Nanobody design against the Streptomyces addiction module toxin RelE

The target was the addiction module toxin RelE from Streptomyces.

Target sequence: MSEAFFSDAAEKILRELTRSEQAAVESVRRALEDDPDPEHARGLPDADPRSESHVVELLPEQTGGRGISVVYRYSQDLDAALILWLIAGP

Starting nanobody, numbered sequentially along the chain: EVQLVESGGGLVQPGGSLTLSCAASGFSSRFDLMAWYRQAPGKKRELVAGVLDDGDTFYMDSVKGRFTISRDNAKNSVYLQMNSLRAEDTAVYYCAAGSEEDPSVLYWGQGTLVTVSS

A model of the two together, with the target as the first chain:
Amino acid sequence: MSEAFFSDAAEKILRELTRSEQAAVESVRRALEDDPDPEHARGLPDADPRSESHVVELLPEQTGGRGISVVYRYSQDLDAALILWLIAGP
Amino acid sequence: EVQLVESGGGLVQPGGSLTLSCAASGFSSRFDLMAWYRQAPGKKRELVAGVLDDGDTFYMDSVKGRFTISRDNAKNSVYLQMNSLRAEDTAVYYCAAGSEEDPSVLYWGQGTLVTVSS
């Protein structure tokens, strides 16, 4: 079972989003708990420890407001995703 | 006052390469996030690539393997090396930057045009 968390920066941004934008971002966090690896088991054991970050794009029609890019990192060893930054707008 | 200035856009043939640059001025500390966005005619502005202050990068899927983002923290600058350019890469490219001091605030440049055409 995967876990997904917000970083301190992402959490600060999240607090300032509208309620509809927050709901859309929360849906992404939950989706990452279900399927955190963007390409399903793409990672190799002991893959590059600097691990490439990934992005999920939310469109304005999905958020009810601004488009939002959700930047995250997945650790296969921990089976956990960390949402590093939320980029809202323009 | 913060200013972001992009450069390096132009006309290039399919399969060609360009390097975009963005220099930030008027900010007293380093940005924690620097990124490139693009907007093609009639389309929404979309993220292309970003880089965090620790050097970790992220890319939209359609540019992975062709584009490389990098930054020079001493100059508060970000670069986008674009290789194997395609017609669908034609857009105005915008530099963006954010700080953990107020991460909800992004600073934007005025954009630089990239045209990929035979």

All structures and binding effects described here were computed, and none was measured.

1. In the S29F variant, the binder's predicted hold on the target was stronger than in the starting design. Neither serine nor phenylalanine at this CDR1 position kept a lasting contact with the target. In the framework, binder Met60 came to rest against target Glu57, while binder Lys44 lost its packing with target Pro60 and its salt bridge to target Glu61. These shifts did not clearly explain the gain. This candidate became the reference, the design on which further replacements were made and judged.

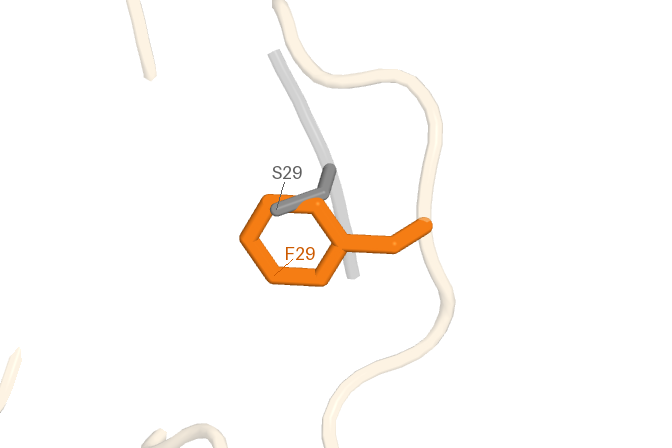
S29F, with no target residue near enough to draw; close-ups show the old side chain in gray, the new one in orange and target residues in blue. Only one of the repeated predictions is pictured each time, with dashes for its possible hydrogen bonds; the text follows the consensus of the predictions, so the two can differ.

2. The predicted effect of L52Y+E100P was much weaker binding. In the reference, binder Leu52 in CDR2 only grazed target Ser53, Arg73 and Leu84, and binder Glu100 in CDR3 lay against target Trp85. The candidate could not be placed reliably on the target. Tyrosine may have brought a hydroxyl into nonpolar surroundings, or proline may have distorted CDR3, but the two effects could not be separated.

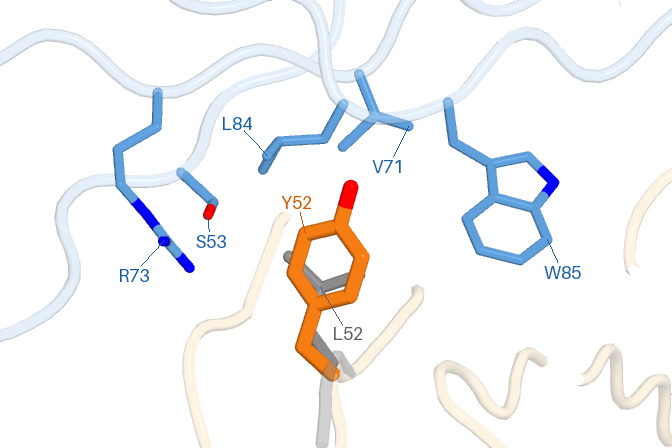
L52Y laid onto the reference pose, with target Ser53, Val71, Arg73, Leu84 and Trp85.

3. In silico, D56Y+S104W lowered affinity for the target sharply. Binder Asp56 in CDR2 had formed a salt bridge with target Arg73 and hydrogen bonds to target Ser53 and the backbone of Glu52 and Ser53. Binder Ser104 in CDR3 had hydrogen-bonded to target Glu16. No dependable complex emerged, perhaps because bulky aromatic rings could not reproduce these short polar links.

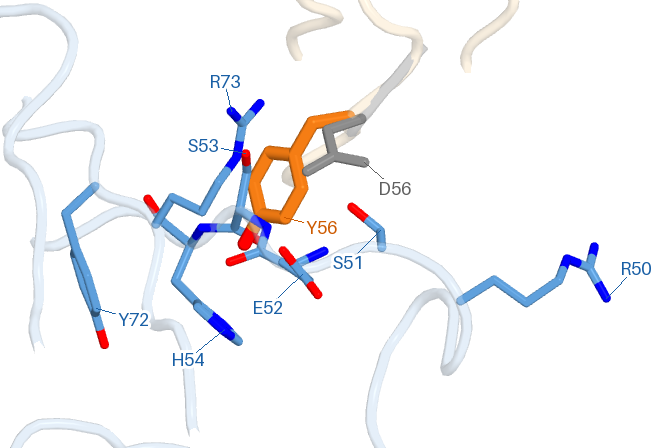
D56Y overlaid on the reference pose, near target Glu52, Ser53 and Arg73.

4. Binding after F58Y+P103A was predicted to be far weaker. Binder Phe58 in CDR2 had rested on target Ser53 and Val71, while binder Pro103 in CDR3 had fitted against target Trp85 and the helix residues Ala9, Lys12 and Ile13. The candidate's binding geometry was uncertain. Either the added hydroxyl or the loss of proline's rigid ring could have disturbed this packing.

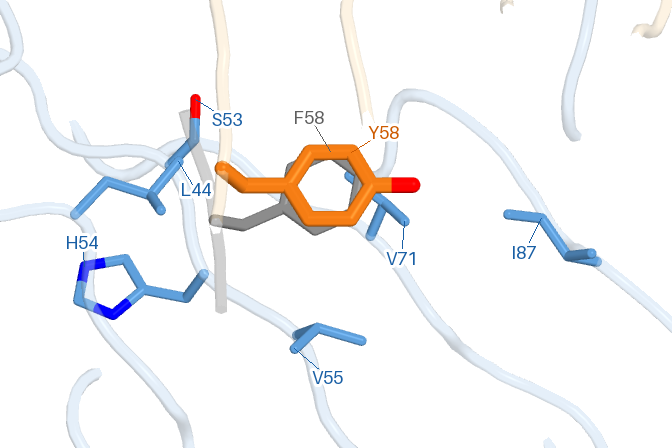
F58Y beside target Ser53, Val55, Val71 and Ile87.

5. Relative to the reference, L33Y+D102Y was expected to bind far worse. Binder Leu33 in CDR1 had made hydrophobic contact with target Trp85 and Ile87, whereas binder Asp102 in CDR3 had no regular partner. Crowding by tyrosine at position 33 was a plausible cause, but with paired replacements and no trustworthy model of the complex, it remained a guess.

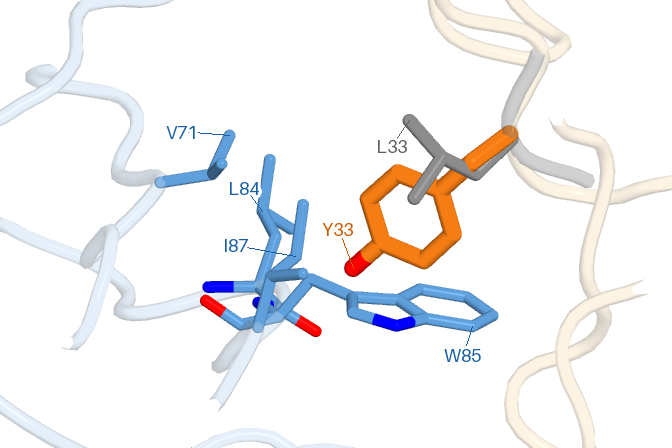
L33Y superimposed on the reference pose, with target Val71, Leu84, Trp85 and Ile87.

6. In the L52N+P103L variant, the binder's modelled grip on the target was much weaker. Asparagine put a polar amide where binder Leu52 had brushed target Leu84, and leucine removed the proline ring that had sat against the target's helix and Trp85. The candidate found no clear position on the target. Lost hydrophobic character in CDR2 and a looser CDR3 were both possible reasons.

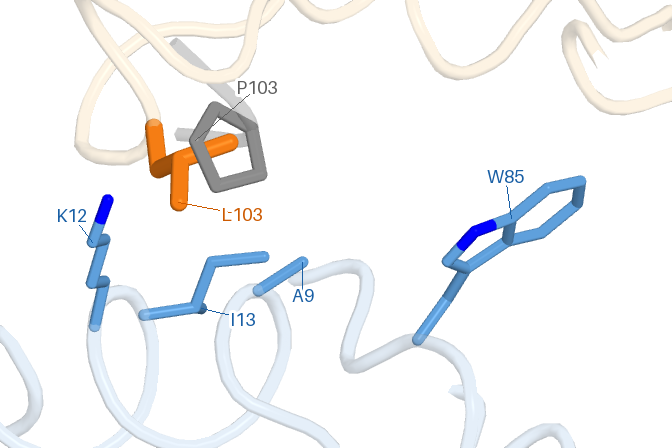
P103L with target Ala9, Lys12, Ile13 and Trp85.

7. The expected effect of D102R+V105T was that binding got weaker. Neither Asp102 nor Val105 in the binder's CDR3 had touched the target consistently, and the new complex was poorly defined, so contacts did not explain the result. A positive charge near target Lys12 or a change in loop shape might have contributed.

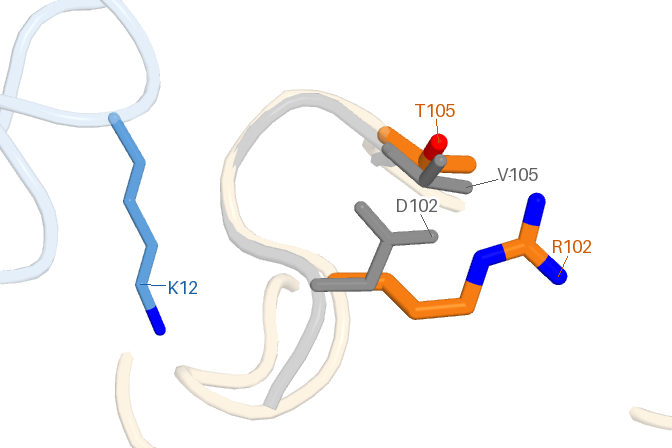
D102R+V105T with target Lys12.

8. In silico, D54Q+D56E reduced affinity for the target. Both CDR2 aspartates had formed salt bridges with target Arg73. In the binder, neutral Gln54 kept no stable contact, and Glu56 retained its bridge but lost the hydrogen bonds to target Glu52 and Ser53. New packing of binder Leu52 on target Leu84 and binder Lys64 on target Leu44 apparently did not make up for these losses.

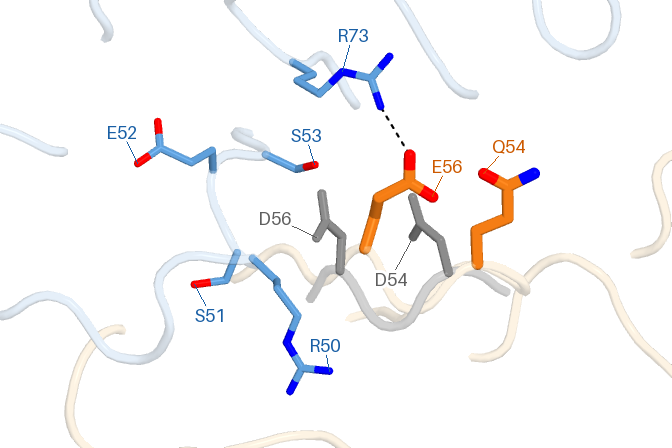
D54Q+D56E near target Glu52, Ser53 and Arg73.

9. Binding after D56A was computed to be weaker. Binder Ala56 only skimmed target Ser53 and Arg73, without the aspartate's salt bridge or hydrogen bonds, although binder Leu52 again settled on target Leu84. As a single replacement, this candidate pointed to the carboxylate of Asp56 as useful, despite the like charge of target Glu52 nearby.

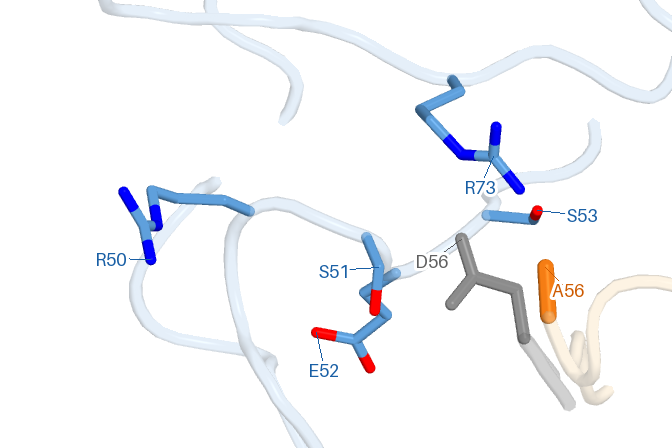
D56A near target Glu52, Ser53 and Arg73.

10. Relative to the reference, L52H was predicted to bind worse. Binder Leu52 had made only glancing contact with target Ser53, Arg73 and Leu84, yet replacing it left the binder without a convincing placement. The polar imidazole probably suited the neighbouring hydrophobic side chains less well than leucine did. The reference still carried S29F alone.

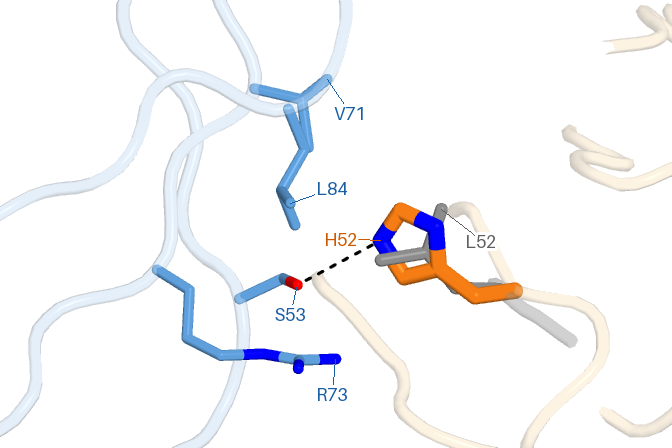
L52H with target Ser53, Val71, Arg73 and Leu84.

11. In the L52F+S99T variant, the binder's computed hold on the target was stronger. Binder Phe52 reached target Val71, Leu84 and Trp85, a hydrophobic patch on the strands, while binder Thr99 in CDR3 grazed Trp85 just as serine had. Packing was lost between binder Leu33 and target Ile87, and between binder Asp56 and target Ser53. The contacts suggested that a large nonpolar ring suited position 52, consistent with the poorer candidates carrying tyrosine, asparagine or histidine, although L52F was not tested alone. Both replacements entered the reference.

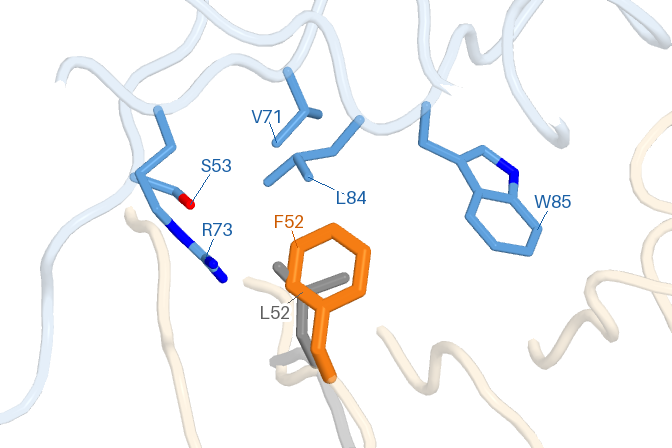
L52F with target Ser53, Val71, Arg73, Leu84 and Trp85.

12. The predicted effect of G98E+S104G was that binding got stronger. In CDR3, binder Gly98 had hardly reached target Trp85, whereas Glu98 lay against it and formed a hydrogen bond, presumably with the indole NH. Binder Gly104 gave up serine's hydrogen bond to target Glu16 and only brushed target Ile13. Binder Leu33 and Leu106 gained packing on target Ile87, as did binder Trp108 on target Pro90. Binder Asp56 and Pro103 stopped packing on target Arg73 and Ala9, respectively, and binder Glu100 lost a backbone hydrogen bond to target Lys12. The new tryptophan contact, a more flexible loop or both may have helped, and the pair was carried forward.

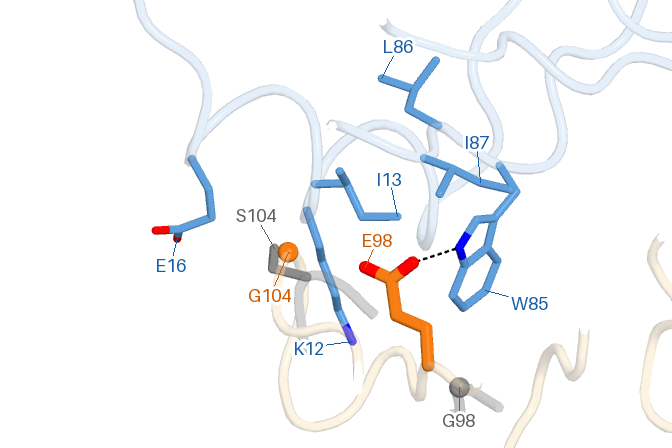
G98E+S104G with target Ile13, Glu16, Trp85 and Ile87.

13. In silico, G55Y caused a large drop in affinity. Binder Gly55 in CDR2 had lightly touched target Arg50, and tyrosine managed only a similarly faint contact with target Ser51. Binder Asp56 gained packing on target Leu84, but binder Phe52 lost its contact with target Val71. The loop may have needed glycine's backbone freedom to position its neighbours.

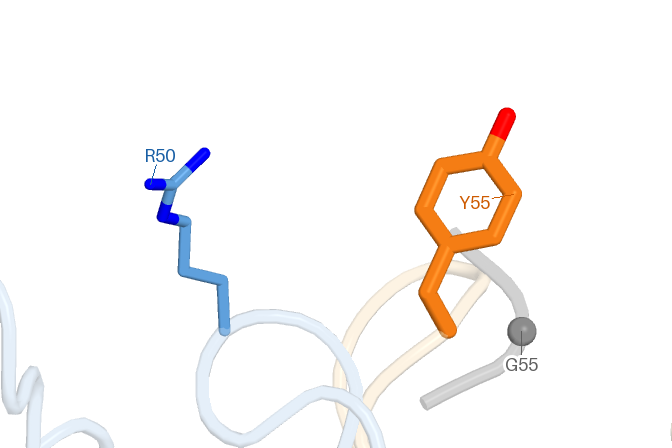
G55Y with target Arg50.

14. Binding after F31P+D102E was modelled as stronger. Neither binder position, 31 in CDR1 or 102 in CDR3, held a persistent target contact before or after, so any benefit was probably indirect. The backbone of binder Ile69 gained a hydrogen bond to target Arg50, and binder Glu100 moved its packing from target Trp85 to Lys12. Proline might have stiffened CDR1, but neither replacement could be credited separately. This candidate became the reference.

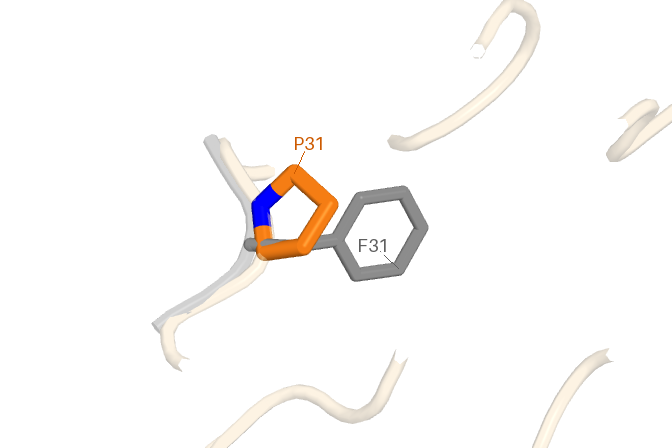
F31P, with no target residue close enough to be drawn.

15. Relative to the reference, T57A+E98R was predicted to bind far worse. Binder Thr57 in CDR2 had hydrogen-bonded to Asp48, Arg50 and Ser51 of a target loop, partly through its backbone, and binder Glu98 had engaged target Trp85. The candidate gave no reliable complex. Alanine lacked threonine's hydroxyl, and the arginine side chain could not accept a hydrogen bond as glutamate could, so either replacement may have removed an anchor.

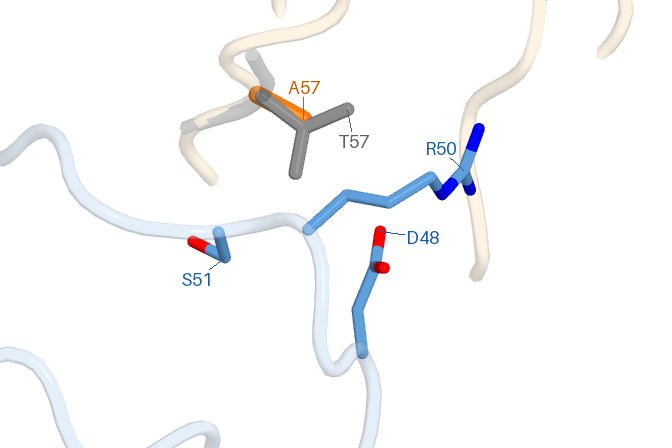
T57A laid onto the reference pose, with target Asp48, Arg50 and Ser51.

16. In the D56E+E98Y variant, the binder's predicted hold on the target was much weaker. Binder Asp56 had linked target Glu52, Ser53 and Arg73, and binder Glu98 had bonded to target Trp85. The new arrangement could not be established. Glutamate was possibly too long for the hydrogen bonds at position 56, as candidate 8 had suggested, and tyrosine may have fitted poorly beside the tryptophan.

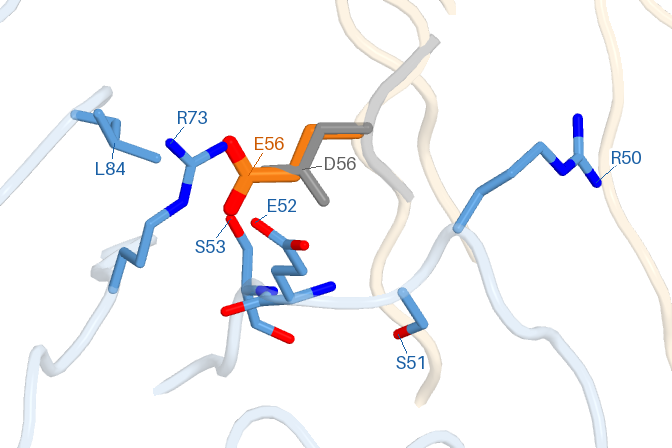
D56E overlaid on the reference pose, near target Glu52, Ser53, Arg73 and Leu84.

17. The computed effect of P103L was weaker binding. Binder Pro103 had nestled against target Lys12, Ile13 and Glu16; leucine kept the first two and met target Trp85 in place of Glu16. Binder Glu100 lost both its packing and its salt bridge with target Lys12, suggesting that proline had held CDR3 in a shape that served this neighbour. The reference was kept.

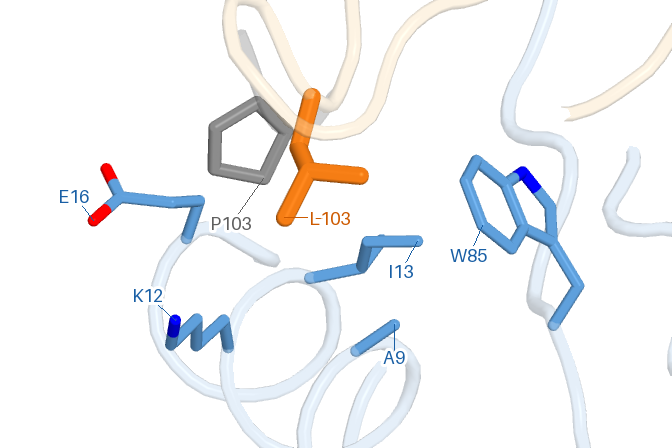
P103L with target Ala9, Lys12, Ile13, Glu16 and Trp85.

The best design overall was candidate 14, carrying S29F+F31P+L52F+G98E+S99T+D102E+S104G. It was predicted to bind far better than the starting nanobody, and its interface was modelled with confidence.

Final sequence: EVQLVESGGGLVQPGGSLTLSCAASGFSFRPDLMAWYRQAPGKKRELVAGVFDDGDTFYMDSVKGRFTISRDNAKNSVYLQMNSLRAEDTAVYYCAAETEEEPGVLYWGQGTLVTVSS

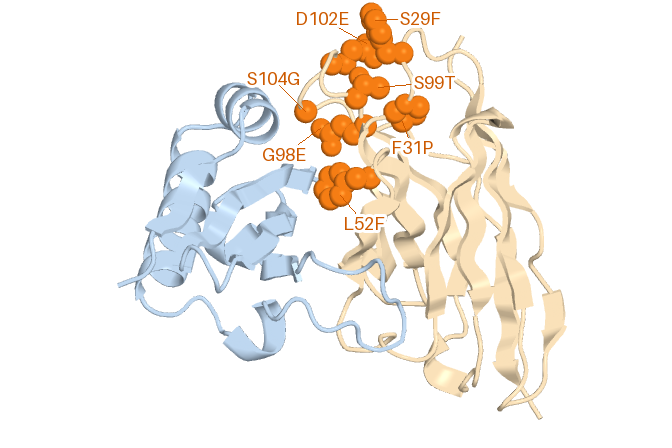
The whole final complex, with the target in pale blue, the binder in pale orange and side chains that differ from the start as orange spheres.

The predictions favored a binder that covered the target's strand residues Val55, Val71, Leu84, Trp85 and Ile87 with nonpolar side chains, supplied by binder Leu33, Leu47, Phe52, Phe58, Met60 and Leu106. Around that patch they favored precise polar partners: a short aspartate at binder position 56 for target Ser53 and Arg73, threonine at 57 for the target loop from Asp48 to Ser51, and glutamate at 98 for target Trp85. The target's helix was best met by binder Pro103, with binder Glu100 pairing with target Lys12. Glycine was preferred to tyrosine at binder position 55, probably for loop shape.

The clearest things to avoid in the binder, each predicted from a single replacement, were histidine at 52, tyrosine at 55, alanine at 56 and leucine at 103. Paired replacements argued more tentatively against other polar groups at 52, tyrosine at 33 or 58, longer side chains at 56, alanine at 57, and arginine or tyrosine at 98 or 102.